# Editing a minibinder against spore-associated protein A

A tyrosine, the second of two in a row, sat on a strand of spore-associated protein A from Streptomycetaceae. Around it lay greasy side chains, a lysine and a pair of aspartates. This patch was the site for a 78-residue minibinder. Every structure and binding effect here was computed, and none was measured.

Target sequence: MNGTYNGSCGAGYSEIDSLDISGYGRTFLTWNKSNGYNCVVTQKYGANDGPVALYYMTAWIQRTADGFEEEDKNLYRHYAGPVYANGRATCINWGGYVDDAPTGAYQFRSHCG

Starting binder: NFSSDDLELLIEFARRKLKKFAKGGDERAAEILRKMIDGKKLTDEDMEYLEKIRDKPGGDALLTLAKSYRKALEALEQ

Predicted structure:
């Protein structure tokens, strides 16, 4: 498995899942059991995360129960996010993109509370 | 007083994107990318076009680049 969660969601958040973005990066889903929040961070890895360079990157999370969402998209050197949503009593949609991957990596109606 | 490193990184991103848009045949986007690579100012018409194509593949990345480029170029002129 390539790419290791970098801790950007902060204290109390632990990785519970991740998705490979066509070998360009990995998007990570984390969970904080103290407050019930999920958090997403999308990171480059390997050769893509070597030299100083900007990539268009996104991190996204959405609750299916009420449609609340948060997205971070910009030109970043290393990672996009963190983005947060309370994941208790709901499924979530989540994922991210790293340029120039042919597609992002996303999971829908997952980790239902 | 302002760092040129961000502008250089933005221009390098523009170079990588030009190769992709030249293959896709969008000459207006390629022209805008060439302007950025050459250090030229972008017009309001350039930005309006990028807004029109933002939902096409690679379009939001290009719009994001152009916004950052304009800010970086303006900062250098201060």

The binder's helix 1 lay against the target's Leu54 and Leu75 and reached Asp99 and Asp100. Helix 4 covered the tyrosine, Tyr56, and the nearby Lys73 to Leu75. Each design edited the parent sequence, meaning the best binder up to that point.

## Design 1: leucine 9 to lysine

What changing leucine 9 to lysine did, basically, was cut predicted binding sharply. Leu9 had rested on the target's Val52 and Leu54, and the variant had no reliable docked position. A charge probably suited those greasy neighbours poorly.

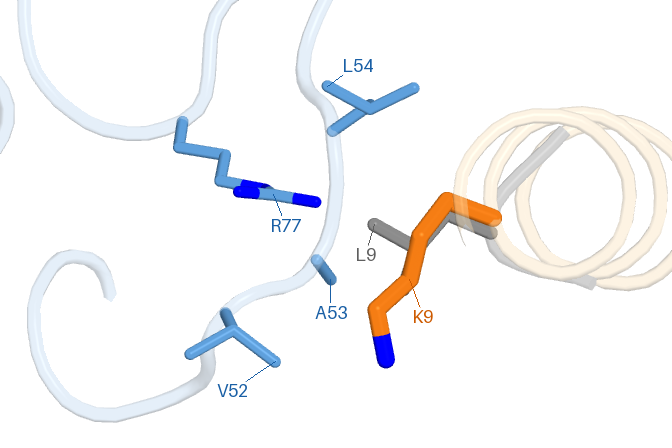
Leucine 9 to lysine near Val52 and Leu54, with the old side chain gray, the new one orange and target residues blue. Dashes in these pictures mark polar contacts in a single prediction; the discussion ignores those that don't recur across predictions.

## Design 2: leucine 10 to methionine, phenylalanine 13 to glutamine, aspartate 60 to glutamate

After these three edits, predicted binding deteriorated badly. No convincing complex emerged. Leu10 had touched the target's Leu54, Phe13 its Tyr55, Leu75 and Asp99, and Asp60 its Tyr56 and Lys73. Any of the edits could have been responsible.

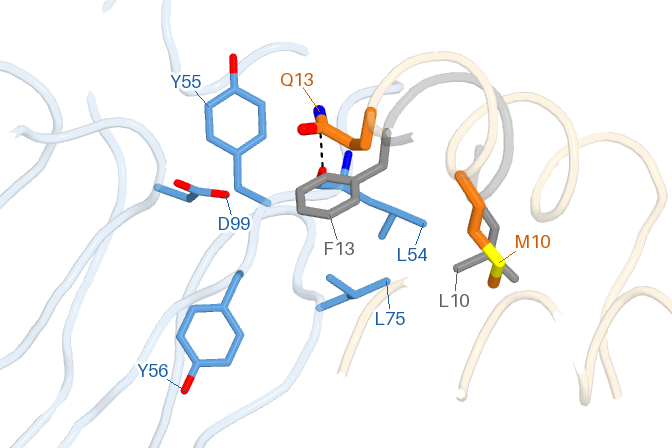
Phenylalanine 13 to glutamine and leucine 10 to methionine, near target Leu54, Tyr55 and Leu75.

## Design 3: aspartate 60 to glutamate, leucine 65 to valine

With glutamate at 60 and valine at 65, the binder was predicted to hold on far more loosely than the parent sequence. Its placement was uncertain. Glutamate's extra length may have upset the salt bridge to target Lys73, or valine may have fallen short of target Leu75.

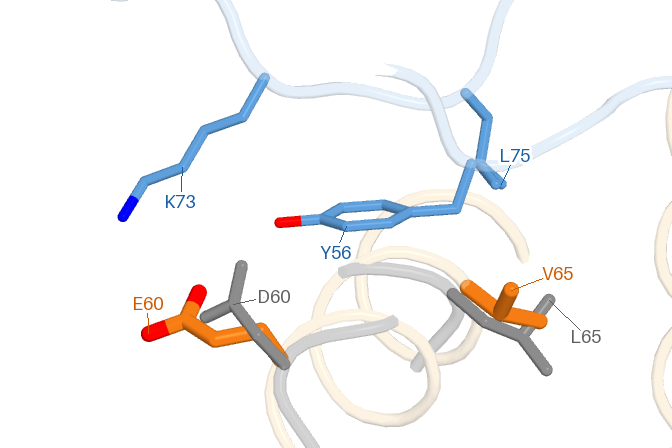
Aspartate 60 to glutamate and leucine 65 to valine, near target Tyr56, Lys73 and Leu75.

## Design 4: alanine 61 to serine

Changing alanine 61 to serine greatly reduced expected binding. Ala61 had sat against target Tyr56, and the variant found no dependable fit. That spot probably favored a small nonpolar group over a hydroxyl.

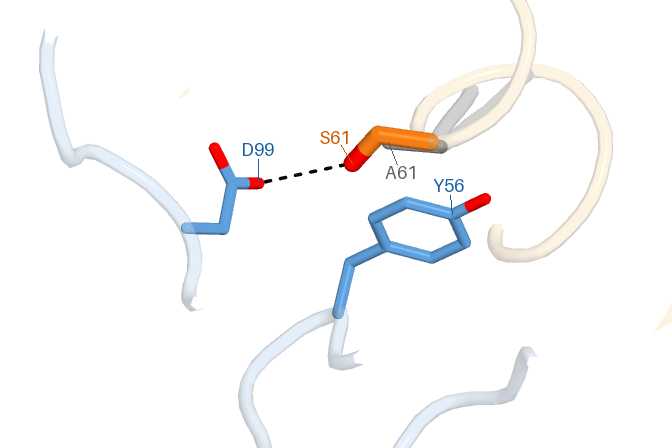
Alanine 61 to serine beside target Tyr56.

## Design 5: phenylalanine 13 to isoleucine

Modelled binding fell steeply after phenylalanine 13 became isoleucine. The complex could not be placed with confidence. Isoleucine is greasy too, but presumably lacked the ring's reach across the target's Tyr55, Leu75 and Asp99.

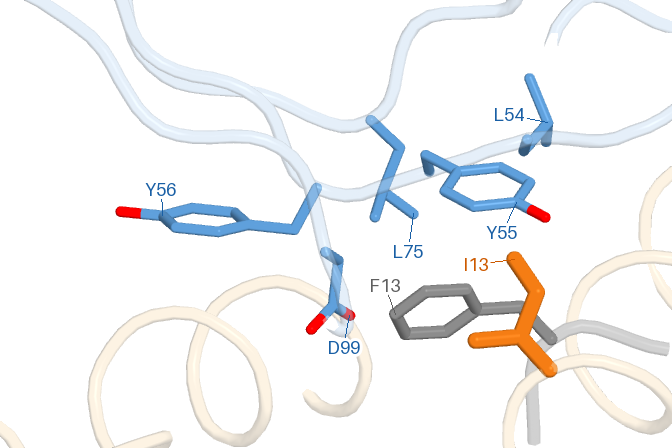
Phenylalanine 13 to isoleucine near target Tyr55, Leu75 and Asp99.

## Design 6: phenylalanine 13, arginine 16 and lysine 17 to tyrosine

With tyrosines at 13, 16 and 17, the predicted grip was much looser. Tyr13 and Tyr17 hydrogen-bonded to target Asp99, and Tyr16 to Asp100, but Lys17's salt bridges were gone. The binder's Leu9, Leu10 and Thr64 each lost a contact, while its Glu12 gained one. Three rings together may have shifted how the binder sat.

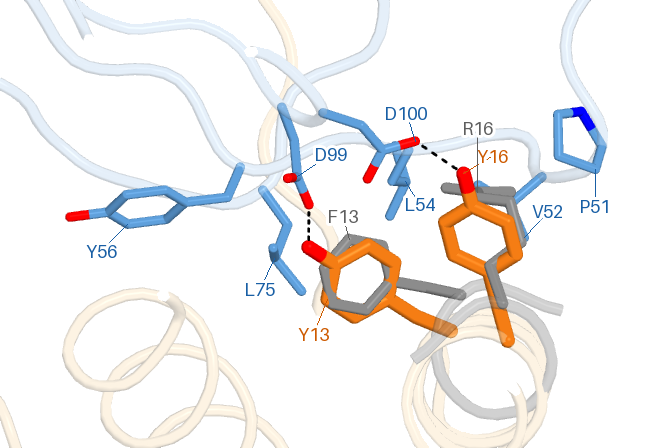
Phenylalanine 13 and arginine 16 to tyrosine, near target Val52, Asp99 and Asp100.

## Design 7: arginine 54 to lysine, threonine 64 to isoleucine

What arginine 54 to lysine and threonine 64 to isoleucine did, basically, was boost predicted binding. The binder's Arg54 had sat near the like-charged target Lys73, whereas its replacement made no lasting contact. Ile64 kept threonine's contacts with target Tyr56, Asn74 and Leu75 and added Lys73. Less repulsion or better packing could explain the gain, which came despite Asp60 losing its hydrogen bond to Tyr56. Both edits were carried forward.

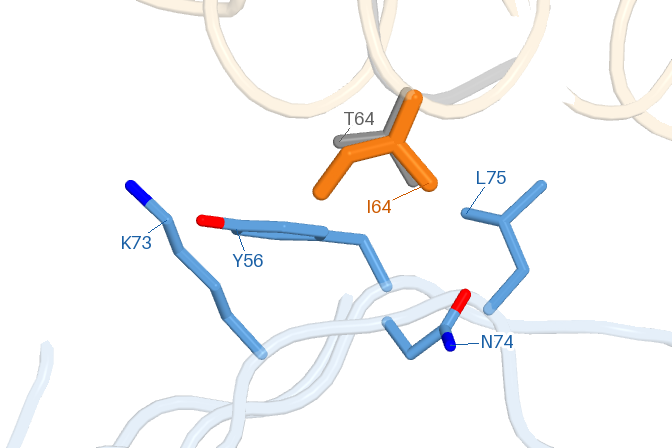
Threonine 64 to isoleucine among target Tyr56, Lys73, Asn74 and Leu75.

## Design 8: isoleucine 64 to leucine

Computed binding deteriorated greatly after isoleucine 64 became leucine. Leu64 kept target Tyr56 and Asn74 but lost Lys73 and Leu75, and the return of Asp60's hydrogen bond did not compensate. Branching next to the backbone, shared by threonine and isoleucine, apparently fitted better.

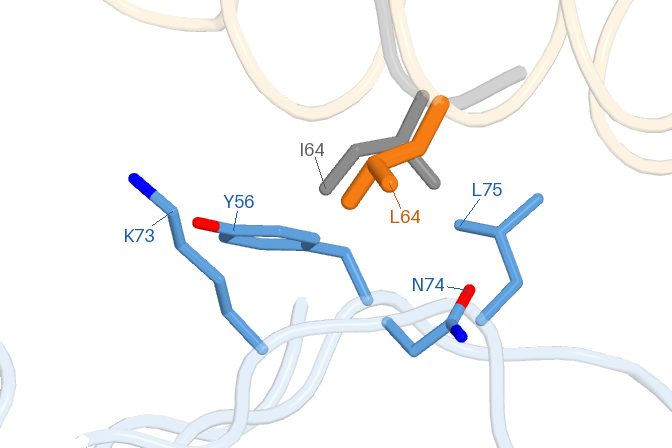
Isoleucine 64 to leucine among target Tyr56, Lys73, Asn74 and Leu75.

## Design 9: aspartate 6 to tyrosine, phenylalanine 13 to tyrosine, serine 68 to asparagine

After these three edits, the binder was expected to hold on more tightly than the parent sequence. Positions 6 and 68 had been idle. Now Tyr6 lay on target Leu54 and Asn68 hydrogen-bonded to target Asn74. Tyr13 kept its ring on the target's Tyr55 and Leu75, gave up Leu54 and added a hydrogen bond to Asp99. All three edits were kept, with their separate shares unknown.

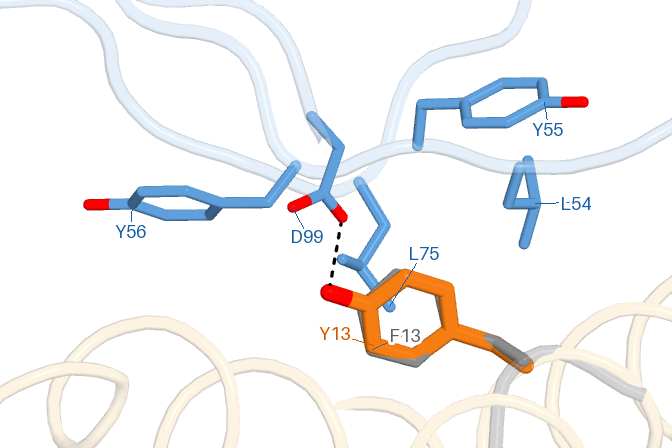
Phenylalanine 13 to tyrosine near target Tyr55, Leu75 and Asp99.

## Design 10: leucine 10 to isoleucine

Changing leucine 10 to isoleucine reduced predicted binding. Leucine had packed against target Leu54, which isoleucine only grazed, probably because its bulk sits nearer the backbone.

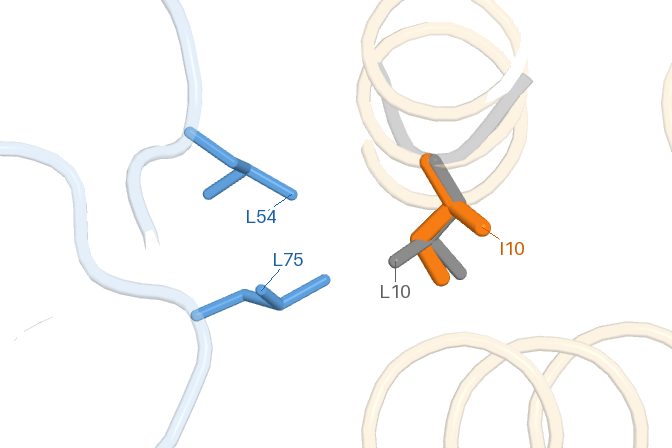
Leucine 10 to isoleucine near target Leu54 and Leu75.

## Design 11: tyrosine 13 to phenylalanine, lysine 17 to asparagine

With phenylalanine at 13 and asparagine at 17, modelled binding dropped sharply. The ring kept its packing, but target Asp99 lost both Tyr13's hydrogen bond and Lys17's salt bridge. Removing two partners from one acid was a plausible cause.

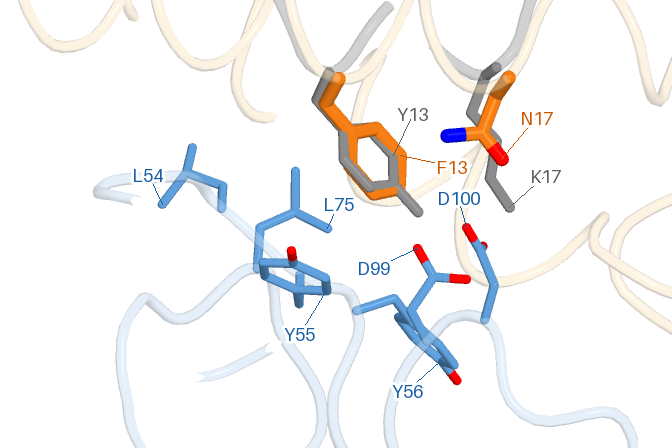
Tyrosine 13 to phenylalanine and lysine 17 to asparagine, near target Leu75, Asp99 and Asp100.

## Design 12: arginine 16 to tyrosine

After arginine 16 became tyrosine, the binder's predicted hold was tighter. Arginine had hydrogen-bonded to the backbone of target Leu54. Tyrosine instead covered the target's Pro51 and Val52 and hydrogen-bonded to Asp100, seemingly suiting a loop surface both greasy and acidic. The binder's Leu9 traded target Val52 for Ala53, and Leu10 eased off Leu54.

This edit was carried forward. It had also appeared in design 6, a reminder that a group's result says little about each member.

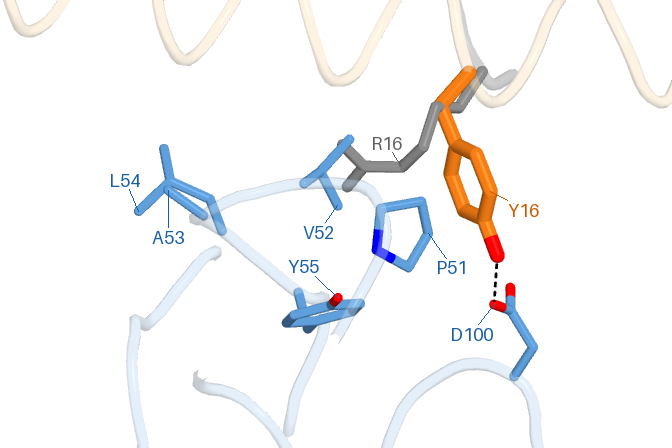
Arginine 16 to tyrosine near target Pro51, Val52 and Asp100.

## Design 13: alanine 61 to threonine

What alanine 61 to threonine did, basically, was weaken expected binding. Thr61 still touched target Tyr56, and Asp60 gained packing on target Lys73, so the contacts did not explain the loss. As with serine, a hydroxyl may have been unwelcome.

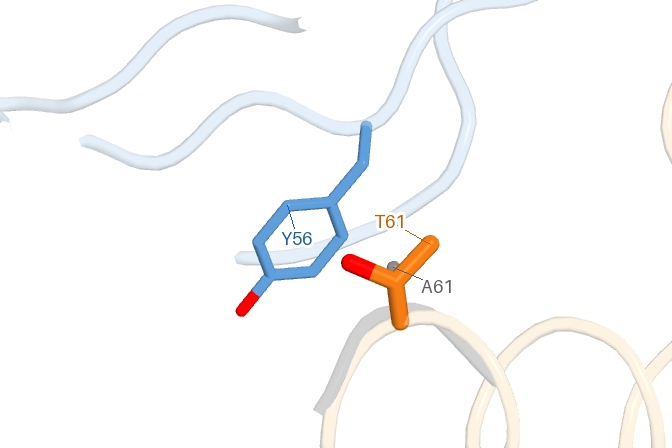
Alanine 61 to threonine beside target Tyr56.

## Design 14: leucine 10 to lysine

Predicted binding deteriorated severely after leucine 10 became lysine. Leu10 had only brushed the target's Leu54 and Leu75, yet the variant had no credible docking. Even a light contact may have been a costly place for a charge.

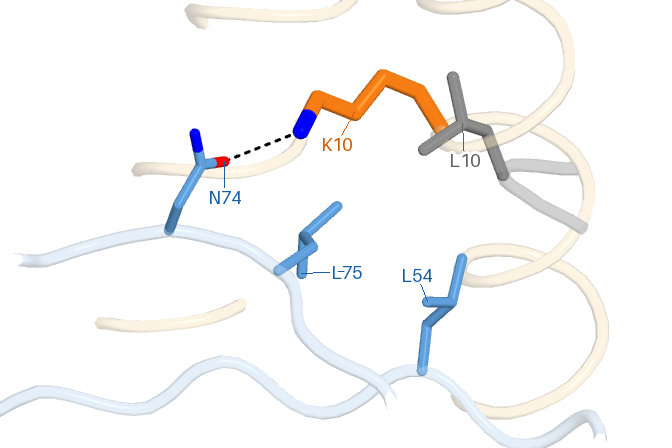
Leucine 10 to lysine near target Leu54 and Leu75.

## Design 15: asparagine 1 to serine, lysine 17 to glutamine

With serine at 1 and glutamine at 17, the binder was predicted to hold on about as tightly as the parent sequence. Neither residue at position 1 engaged the target. Gln17 only skimmed target Asp99 and Asp100, so Lys17's salt bridges appeared dispensable here, perhaps because Tyr13 and Tyr16 served both acids. The parent sequence stayed.

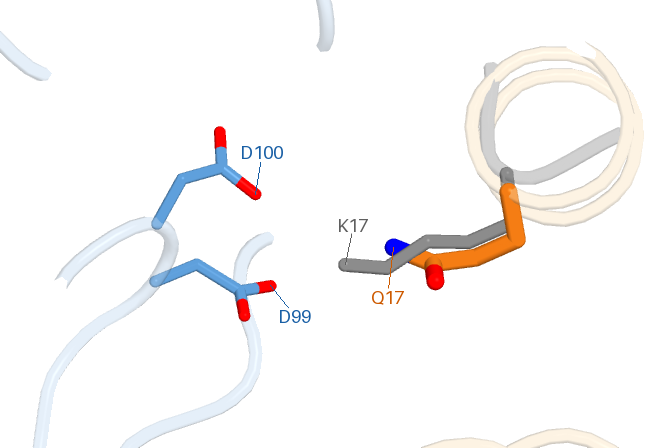
Lysine 17 to glutamine near target Asp99 and Asp100.

## Design 16: leucine 9 to isoleucine, tyrosine 13 and aspartate 60 to tryptophan

Together, these three edits greatly reduced computed binding. No trustworthy complex resulted. They altered the packing on target Leu54 and removed both the hydroxyl bonded to target Asp99 and the acid paired with target Lys73. Crowding was possible, but no single edit could be blamed.

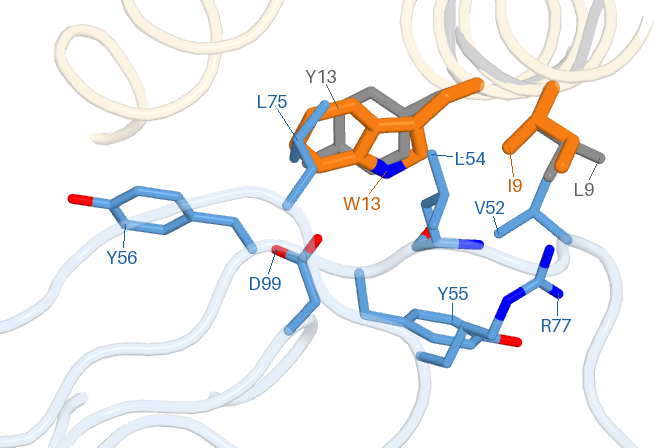
Tyrosine 13 to tryptophan and leucine 9 to isoleucine, laid onto the earlier design's pose near target Leu54, Leu75 and Asp99.

## The resulting binder

Design 12 was the best overall, with a confidently modelled interface and far better predicted binding than the start. It carried Tyr6, Tyr13, Tyr16, Lys54, Ile64 and Asn68.

Final binder: NFSSDYLELLIEYARYKLKKFAKGGDERAAEILRKMIDGKKLTDEDMEYLEKIKDKPGGDALLILAKNYRKALEALEQ

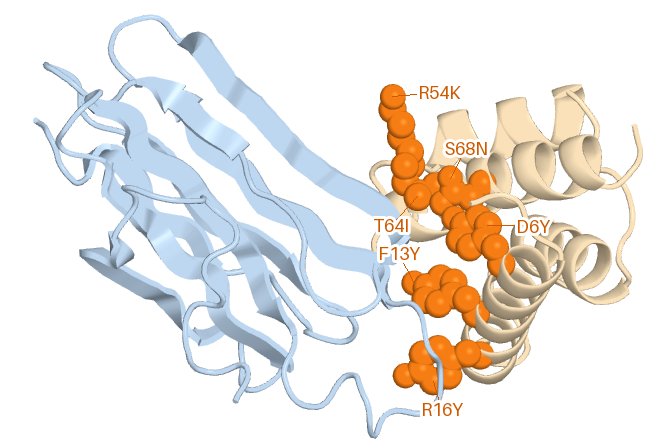
The final complex, with the target pale blue, the binder pale orange and side chains that differ from the start as orange spheres.

## What this target wants

On helix 1, the predictions favored nonpolar cover for target Leu54, with leucines at 9 and 10 and a tyrosine at 6. They favored tyrosines at 13 and 16, whose rings packed while their hydroxyls reached target Asp99 and Asp100. Lysines at 17 and 20 also paired with those acids, though glutamine seemed tolerable at 17.

On helix 4, they favored alanine at 61 and isoleucine at 64 against target Tyr56. The best design also had Asp60 facing target Lys73, Leu65 on target Leu75 and Asn68 bonded to target Asn74, none of them tested alone.

The predictions argued against lysine at 9 or 10, losing the ring at 13, hydroxyls at 61, and exchanging leucine and isoleucine at 10 or 64.